# Substitutions in an antibody Fv against a Staphylococcus HMA domain-containing protein

The target is an HMA domain-containing protein from Staphylococcus: MNFSEIRISELNTEEQANSLQHRLEKMIGVDEVIVELNDQLVKISFETPTNLNSIEKEIYDDGYKVLG

The starting Fv, numbered sequentially along each chain, is: VH: EVQLVQSGAEVKKPGASVKVSCKASGYDISIDWTHWVRQAPGQGLEWIGGIRTDIGKKKYRQKFQGRVTMTADTSTSTVYMELSSLRSEDTAVYYCARLYNFWRSGRTVKVIDVWGQGTLVTVSS VL: DVQVTQSPSSLSASVGDRVTITCRSSQSLESSPGIYALSWYLHKPGKAPQLLIYENTNLASGVPDRFSGSGSGTDFTLTISSLQPEDFATYYCMQNETGSKTFGQGTKVEIK

Predicted starting complex, target first:
């Protein structure tokens, strides 16, 4: 089980956060997703076949940008 | 009003299967996890697994893997748990429960908040 | 595979007593800064478990304020400030940090 904290841009509303959380929760291998709007932070636990690259792709595909 | 109502008590012989139902009202069962928890006589609460249909996921505690199957019928708002190859140590009260996902102070919160009334399953020769 | 260990396994107390129950997890339950994914439940024979506290410190709706949760990291405490007749029950902590839920062994609070 792997864990990552991913800071993203332009996540500003609960509706956006619910949509992103749901999108990530559908990924095969994702265990838990927590979204923190105030810090624009996604906390995610996951295992194969999901990896950090696939998570970041889903974030970009949903219209957000991964920050540093 | 959010409510979970379970099927009635069952008496089974070793080697049989049992299927317990959990009917939900007041919310959409497809979008929240439904978890199953049991309590054997004189024992604590033991998590069995859960199902969430909108994301296509089931999760089972490893000790039940291969013996437990969880399904849902969203048209009747009902979740099922089937436990096969029953043994005497499977005698327990079985509960279904909702994991509710909501927003508080700018973040997601997840909590098991509503439980069914319990279903006694007795496994005896 | 987060494990939670609860103590004591049982205690005897009188109405009006202050009661404390501890729960220790095998890893940090911090889900957000200062927020811990730990819940407390009350369970009486023949009834469904009842949520008392979620995220360590938040009272569930309808739960009296004599119940409180405290602690951080891996060590948590449920306190009943003045035990009432309806509080004689078994109490469980549960970790909710992972998708695989884990309950403590339970603490039975009995009338002295």

All structures and effects on binding described here are computed predictions, not laboratory measurements.

## 1. Heavy-chain position 59

Aspartate in place of heavy-chain Lys59 is predicted to leave the binder far less able to bind the target. This CDR-H2 lysine forms a salt bridge with target Asp31. The variant has no reliable modelled pose, but repulsion between two acids is a plausible cause. The starting sequence remains the working design.

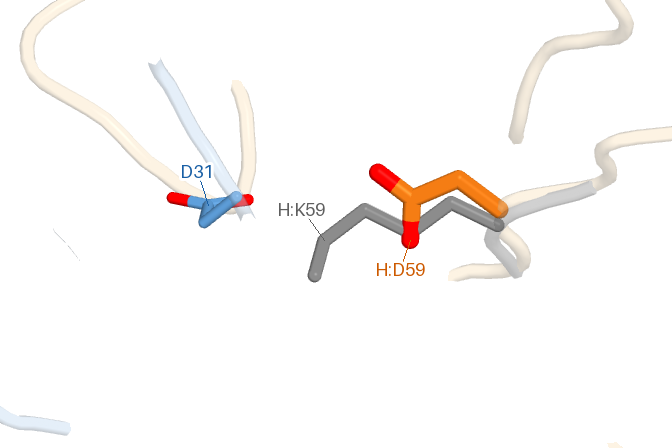
Aspartate (orange) in place of heavy-chain Lys59 (gray), laid onto the earlier pose beside target Asp31 (blue). Dashes in these pictures mark polar contacts in a single prediction; the discussion ignores those that don't recur across predictions.

## 2. Light-chain position 97

Leucine in place of light-chain Glu97 greatly improves predicted affinity. The CDR-L3 glutamate only grazes target Glu32, whereas leucine rests against target Phe3. Heavy-chain Lys110 also gains contact with target Ile34. Exchanging an acid near another acid for a hydrophobic contact probably helps on both counts. This becomes the working design.

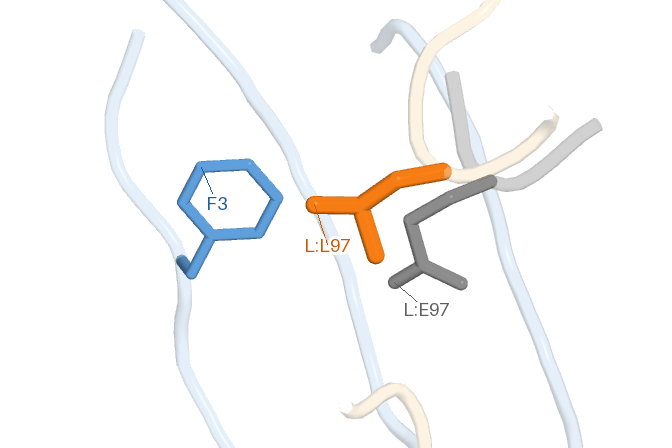
Leucine in place of light-chain Glu97, with target Phe3.

## 3. Heavy-chain position 110 and light-chain position 98

With glutamine in place of heavy-chain Lys110 and alanine in place of light-chain Thr98, predicted affinity falls sharply. The CDR-H3 lysine forms salt bridges with target Glu25 and Glu32 and hydrogen-bonds to the backbone of target Val33. Neutral glutamine hardly engages them. Light-chain position 98 makes only marginal contact either way, so the lost charge is the likelier cause, though the pair cannot be separated. Neither is kept.

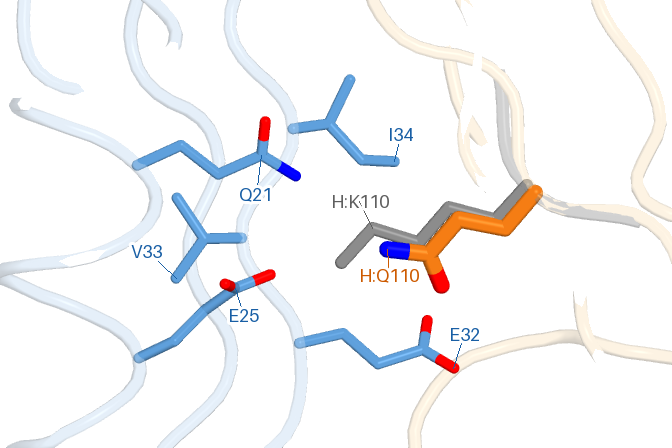
Glutamine in place of heavy-chain Lys110, with target Gln21, Glu25, Glu32, Val33 and Ile34.

## 4. Heavy-chain position 54

With histidine in place of heavy-chain Asp54, the binder is expected to bind far less avidly than the working design. The CDR-H2 aspartate hydrogen-bonds to target His22. A bulkier ring lacking the negative charge may be a poor partner there, although no dependable pose is available to show it.

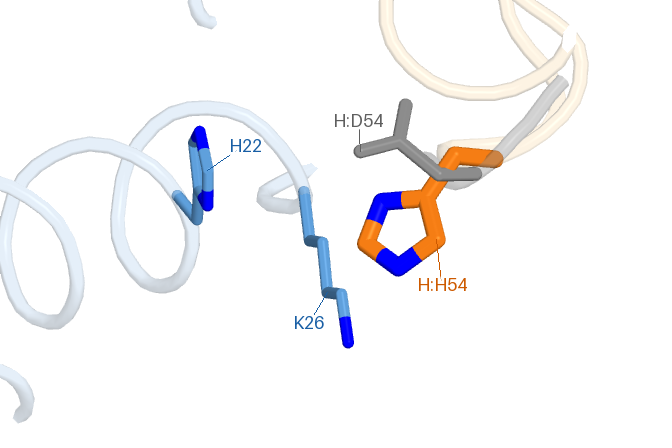
Histidine in place of heavy-chain Asp54, with target His22 and Lys26.

## 5. Heavy-chain position 52 and light-chain position 32

With glycine in place of heavy-chain Arg52 and threonine in place of light-chain Ser32, the binder is predicted to bind much more loosely. The CDR-H2 arginine forms a salt bridge with target Glu25, and the CDR-L1 serine hydrogen-bonds to target Glu36. Glycine cannot keep the bridge, while threonine at least retains a hydroxyl. The pose is uncertain, however, and either substitution could contribute.

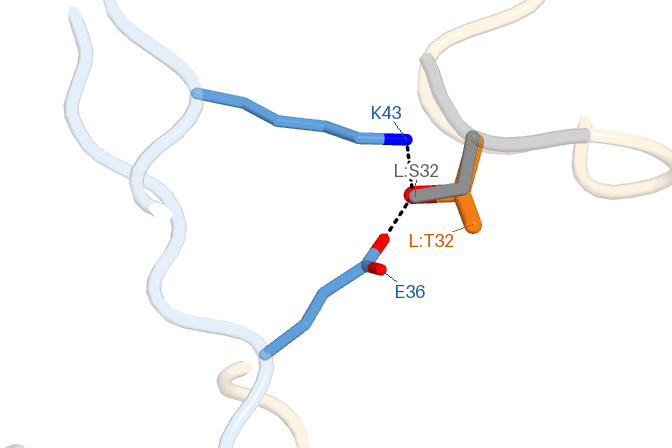
Threonine in place of light-chain Ser32, with target Glu36 and Lys43.

## 6. Heavy-chain position 57 and light-chain position 99

Isoleucine in place of heavy-chain Lys57, with aspartate in place of light-chain Gly99, is expected to leave the binder much less able to bind. The CDR-H2 lysine hydrogen-bonds to the target backbone at Glu25, Met27 and Val30, which an isoleucine side chain cannot do. The CDR-L3 glycine bonds through its backbone to target Asp31, so aspartate could bring like charges together. Without a trustworthy pose, both explanations remain conjecture.

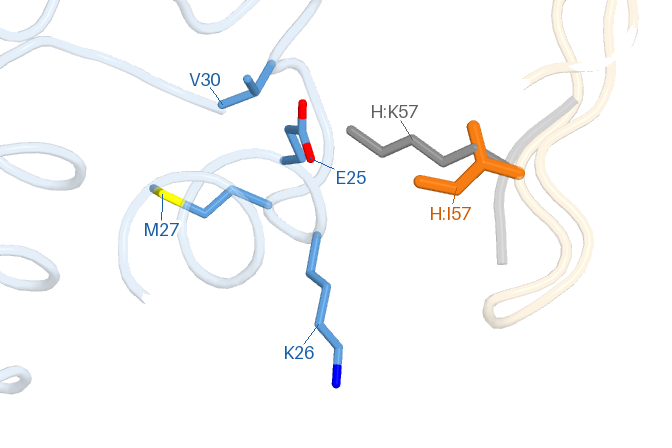
Isoleucine in place of heavy-chain Lys57, laid onto the earlier pose with target Glu25, Lys26, Met27 and Val30.

## 7. Heavy-chain positions 55 and 108

Asparagine in place of heavy-chain Ile55, with leucine in place of heavy-chain Thr108, greatly weakens predicted affinity. The CDR-H2 isoleucine lies against the target helix at His22, Glu25 and Lys26. The CDR-H3 threonine hydrogen-bonds to target Gln21 and the backbone of target Val35. One substitution removes hydrophobic surface and the other a hydroxyl, but the variant cannot be placed reliably and their shares are unknown.

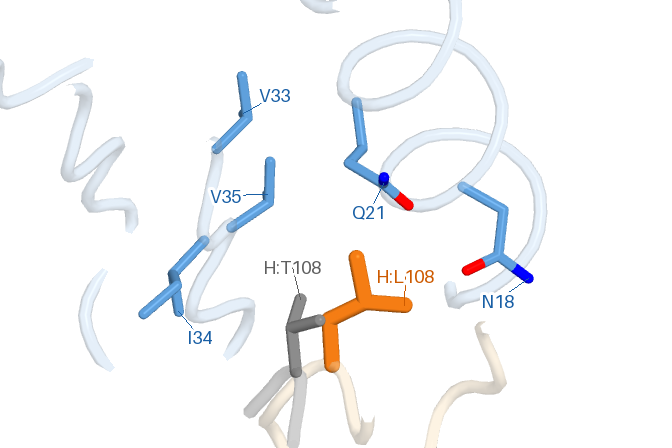
Leucine in place of heavy-chain Thr108, with target Asn18, Gln21 and Val33 to Val35.

## 8. Heavy-chain position 108

With arginine in place of heavy-chain Thr108, predicted affinity drops steeply. Arginine gains a hydrogen bond to target Asn18 but gives up those to target Gln21 and Val35. Heavy-chain Asn101, Trp103 and Lys110 also lose contacts, suggesting that the long, charged side chain unseats the loop.

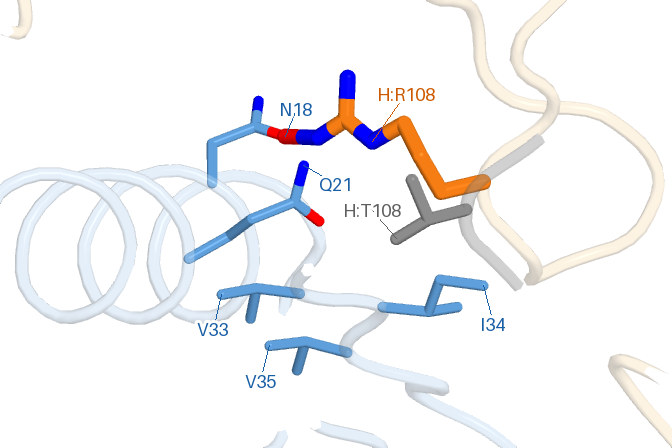
Arginine in place of heavy-chain Thr108, with target Asn18, Gln21 and Val33 to Val35.

## 9. Heavy-chain positions 107 and 108

With histidine in place of heavy-chain Arg107 and leucine in place of heavy-chain Thr108, the binder is expected to bind much less avidly than the working design. Arginine lies against target Glu36, which histidine scarcely reaches, and leucine loses the threonine's hydrogen bonds. This stretch of CDR-H3 appears to loosen from the target strand, through either substitution or both.

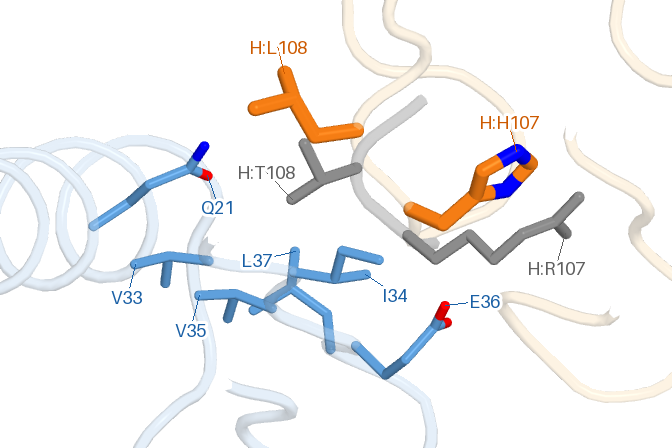
Histidine and leucine in place of heavy-chain Arg107 and Thr108, with target Gln21 and Val33 to Leu37.

## 10. Heavy-chain position 59

With aspartate in place of heavy-chain Lys59, now alongside light-chain Leu97, the binder is predicted to bind far more loosely. The model puts the new aspartate close to target Asp31, replacing a salt bridge with like charges. This supports the repulsion proposed for design 1.

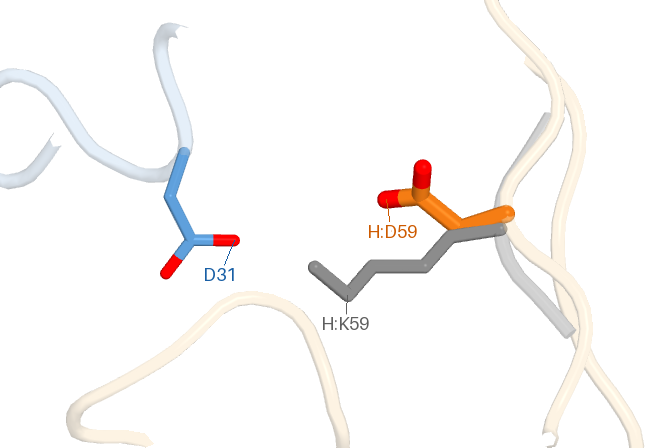
Aspartate in place of heavy-chain Lys59, with target Asp31.

## 11. Heavy-chain position 54

Leucine in place of heavy-chain Asp54 is predicted to make the binder far less able to bind. Leucine touches target His22 but cannot hydrogen-bond to it, and heavy-chain Ile55 loses its own contact with that ring. Together with design 4, this suggests a need for a small hydrogen-bond acceptor, perhaps specifically an acid.

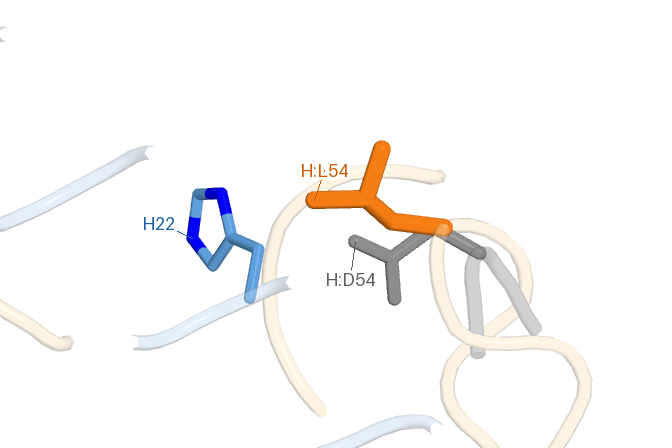
Leucine in place of heavy-chain Asp54, with target His22.

## 12. Heavy-chain position 108

Leucine in place of heavy-chain Thr108, on its own, severely weakens predicted affinity. The hydrogen bonds to target Gln21 and Val35 give way to glancing contact. Even the backbone pairing goes, so a side chain can apparently govern bonds it does not itself make. Leucine could account for designs 7 and 9, though that does not show their other substitutions to be harmless.

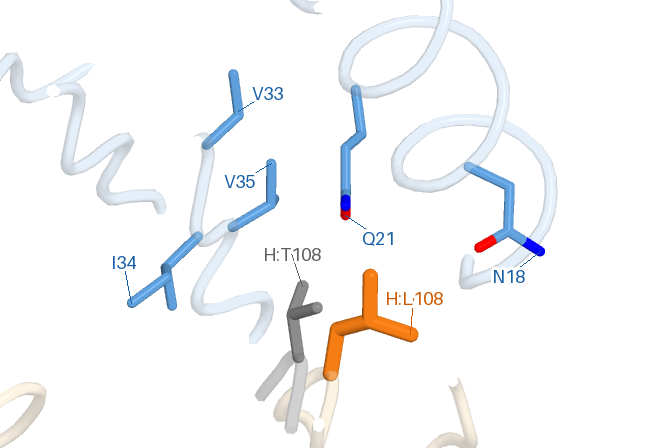
Leucine in place of heavy-chain Thr108, with target Asn18, Gln21 and Val33 to Val35.

## 13. Light-chain position 98

With glutamine in place of light-chain Thr98, predicted affinity goes down sharply. Both residues only brush the target, so their own contacts do not explain the result. The effect may be indirect: light-chain Leu97 leaves target Phe3, light-chain Lys101 loses its salt bridge with target Glu32, and heavy-chain Lys110 leaves target Ile34.

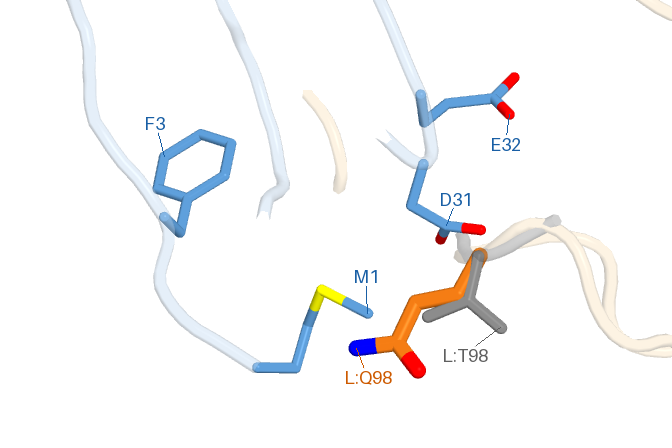
Glutamine in place of light-chain Thr98, with target Met1, Phe3, Asp31 and Glu32.

## 14. Heavy-chain positions 105 and 108

With asparagine in place of heavy-chain Ser105 and glutamine in place of heavy-chain Thr108, the binder is expected to bind more avidly than the working design. In CDR-H3, position 105 goes from faint contact with target Asn38 to a backbone hydrogen bond. Glutamine keeps the threonine's bonds, adds one to target Asn18, and packs against target Gln21 and Val35. Its neutral amide seems well suited to spanning helix and strand, although neither substitution can take sole credit. Both enter the working design.

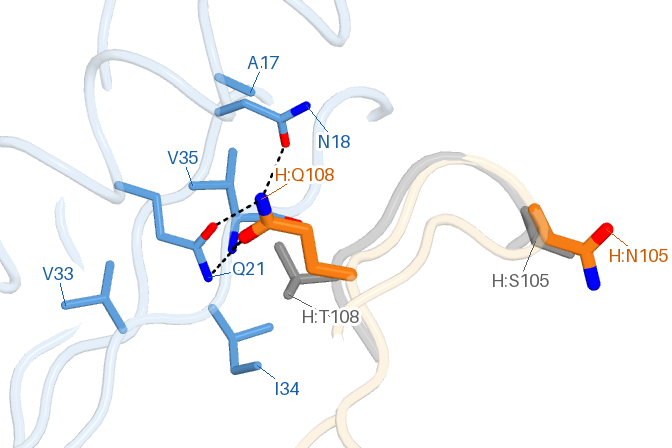
Asparagine and glutamine in place of heavy-chain Ser105 and Thr108, with target Ala17, Asn18, Gln21 and Val33 to Val35.

## 15. Heavy-chain position 99

With tyrosine in place of heavy-chain Leu99, the binder is predicted to bind more tightly. The CDR-H3 leucine has no consistent target contact, whereas tyrosine rests against target Glu32 and hydrogen-bonds to it. Its longer reach and terminal hydroxyl probably explain the gain. It joins the working design.

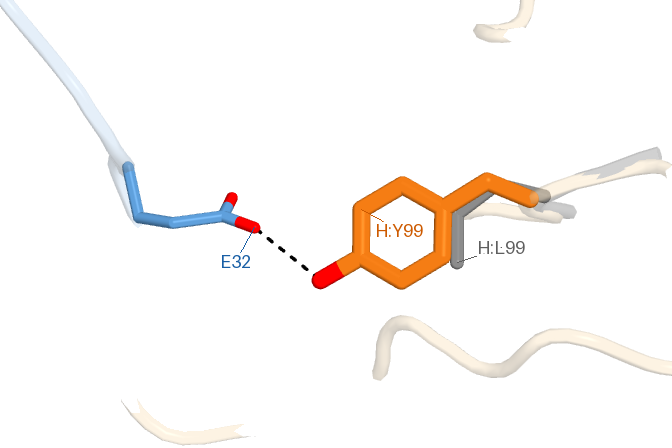
Tyrosine in place of heavy-chain Leu99, with target Glu32.

## 16. Heavy-chain position 108

Methionine in place of heavy-chain Gln108 is expected to leave the binder less able to bind. Methionine retains backbone pairing with target Val35 and packing against target Gln21, but loses the side-chain hydrogen bonds. Because the two residues are similar in length, the comparison points to the value of the amide.

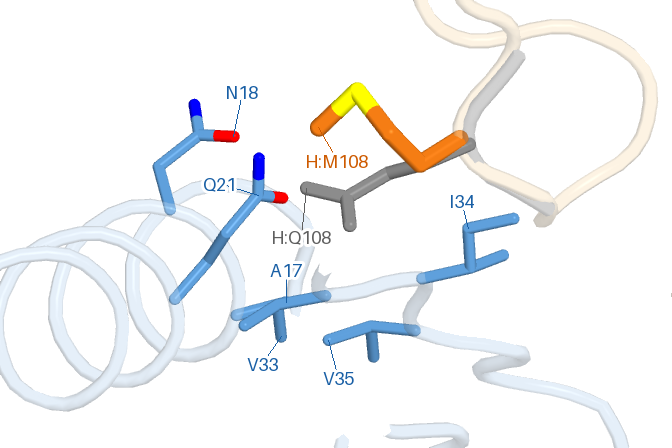
Methionine in place of heavy-chain Gln108, with target Ala17, Asn18, Gln21 and Val33 to Val35.

## 17. Heavy-chain position 107

Leucine in place of heavy-chain Arg107 greatly weakens predicted affinity. Both lie against target Glu36, so that contact alone explains little. Neighbouring heavy-chain Gln108, however, loses its bond to target Asn18 and its packing against target Gln21 and Ile34. Arginine may help position the loop, and its charge may suit this acidic surface.

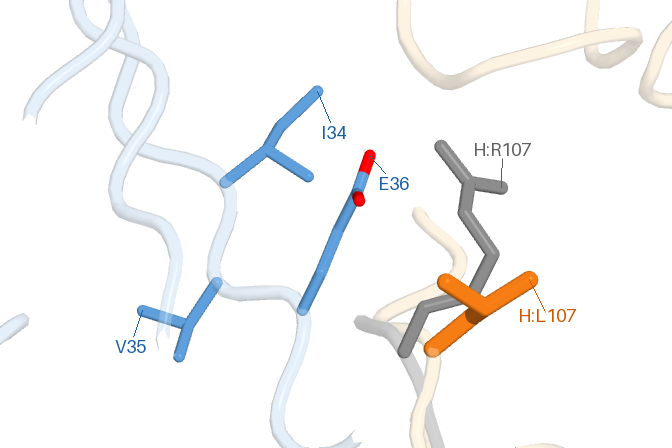
Leucine in place of heavy-chain Arg107, with target Ile34, Val35 and Glu36.

## 18. Heavy-chain position 101

With tryptophan in place of heavy-chain Asn101, predicted affinity goes down. This CDR-H3 position trades a hydrogen bond to target Gln21 for packing against target Asn18, and heavy-chain Gln108 no longer packs against target Gln21. The large ring apparently does not repay those losses.

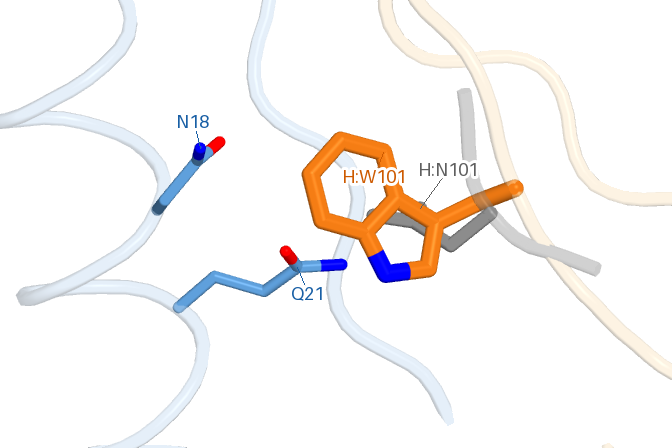
Tryptophan in place of heavy-chain Asn101, with target Asn18 and Gln21.

## The final design and what the target favors

Design 15 is the best overall, carrying light-chain Leu97 and heavy-chain Tyr99, Asn105 and Gln108. Its interface is modelled with confidence, and it is predicted to bind far better than the start.

Its sequence is: VH: EVQLVQSGAEVKKPGASVKVSCKASGYDISIDWTHWVRQAPGQGLEWIGGIRTDIGKKKYRQKFQGRVTMTADTSTSTVYMELSSLRSEDTAVYYCARYYNFWRNGRQVKVIDVWGQGTLVTVSS VL: DVQVTQSPSSLSASVGDRVTITCRSSQSLESSPGIYALSWYLHKPGKAPQLLIYENTNLASGVPDRFSGSGSGTDFTLTISSLQPEDFATYYCMQNLTGSKTFGQGTKVEIK

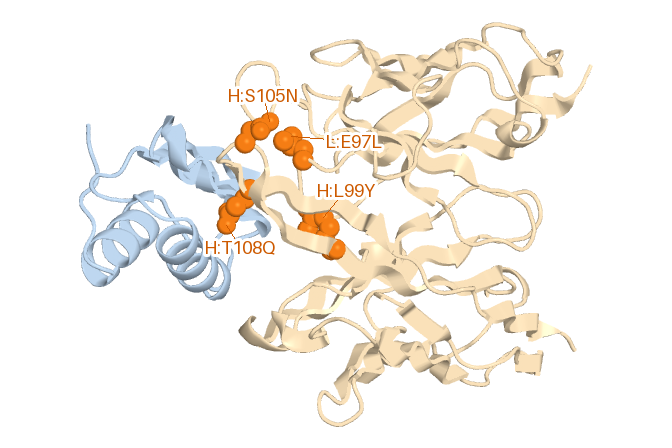
The final complex, with the target pale blue, the binder pale orange and side chains that differ from the start as orange spheres.

The predictions favor positive charge facing the target's Glu25, Asp31 and Glu32, supplied by heavy-chain Arg52, Lys59 and Lys110 and light-chain Lys101. Along the target helix, they favor heavy-chain Asp54 and Asn101 as small polar partners for target His22 and Gln21. Heavy-chain Ile55 and Trp103 add packing and heavy-chain Lys57 bonds to the target backbone, though none of these three is varied alone.

At the target strand, the predictions favor preserving CDR-H3's backbone pairing with target Val35 and Leu37, with arginine at heavy-chain position 107 and a neutral hydrogen-bonding residue at 108, preferably glutamine accompanied by heavy-chain Asn105. They also favor heavy-chain Tyr99 reaching target Glu32, and hydrophobic light-chain Leu97 against target Phe3 with light-chain Thr98 retained beside it.

They argue against placing acids near target Asp31 and Glu32, removing salt bridges, and trading hydrogen bonds for hydrophobic bulk.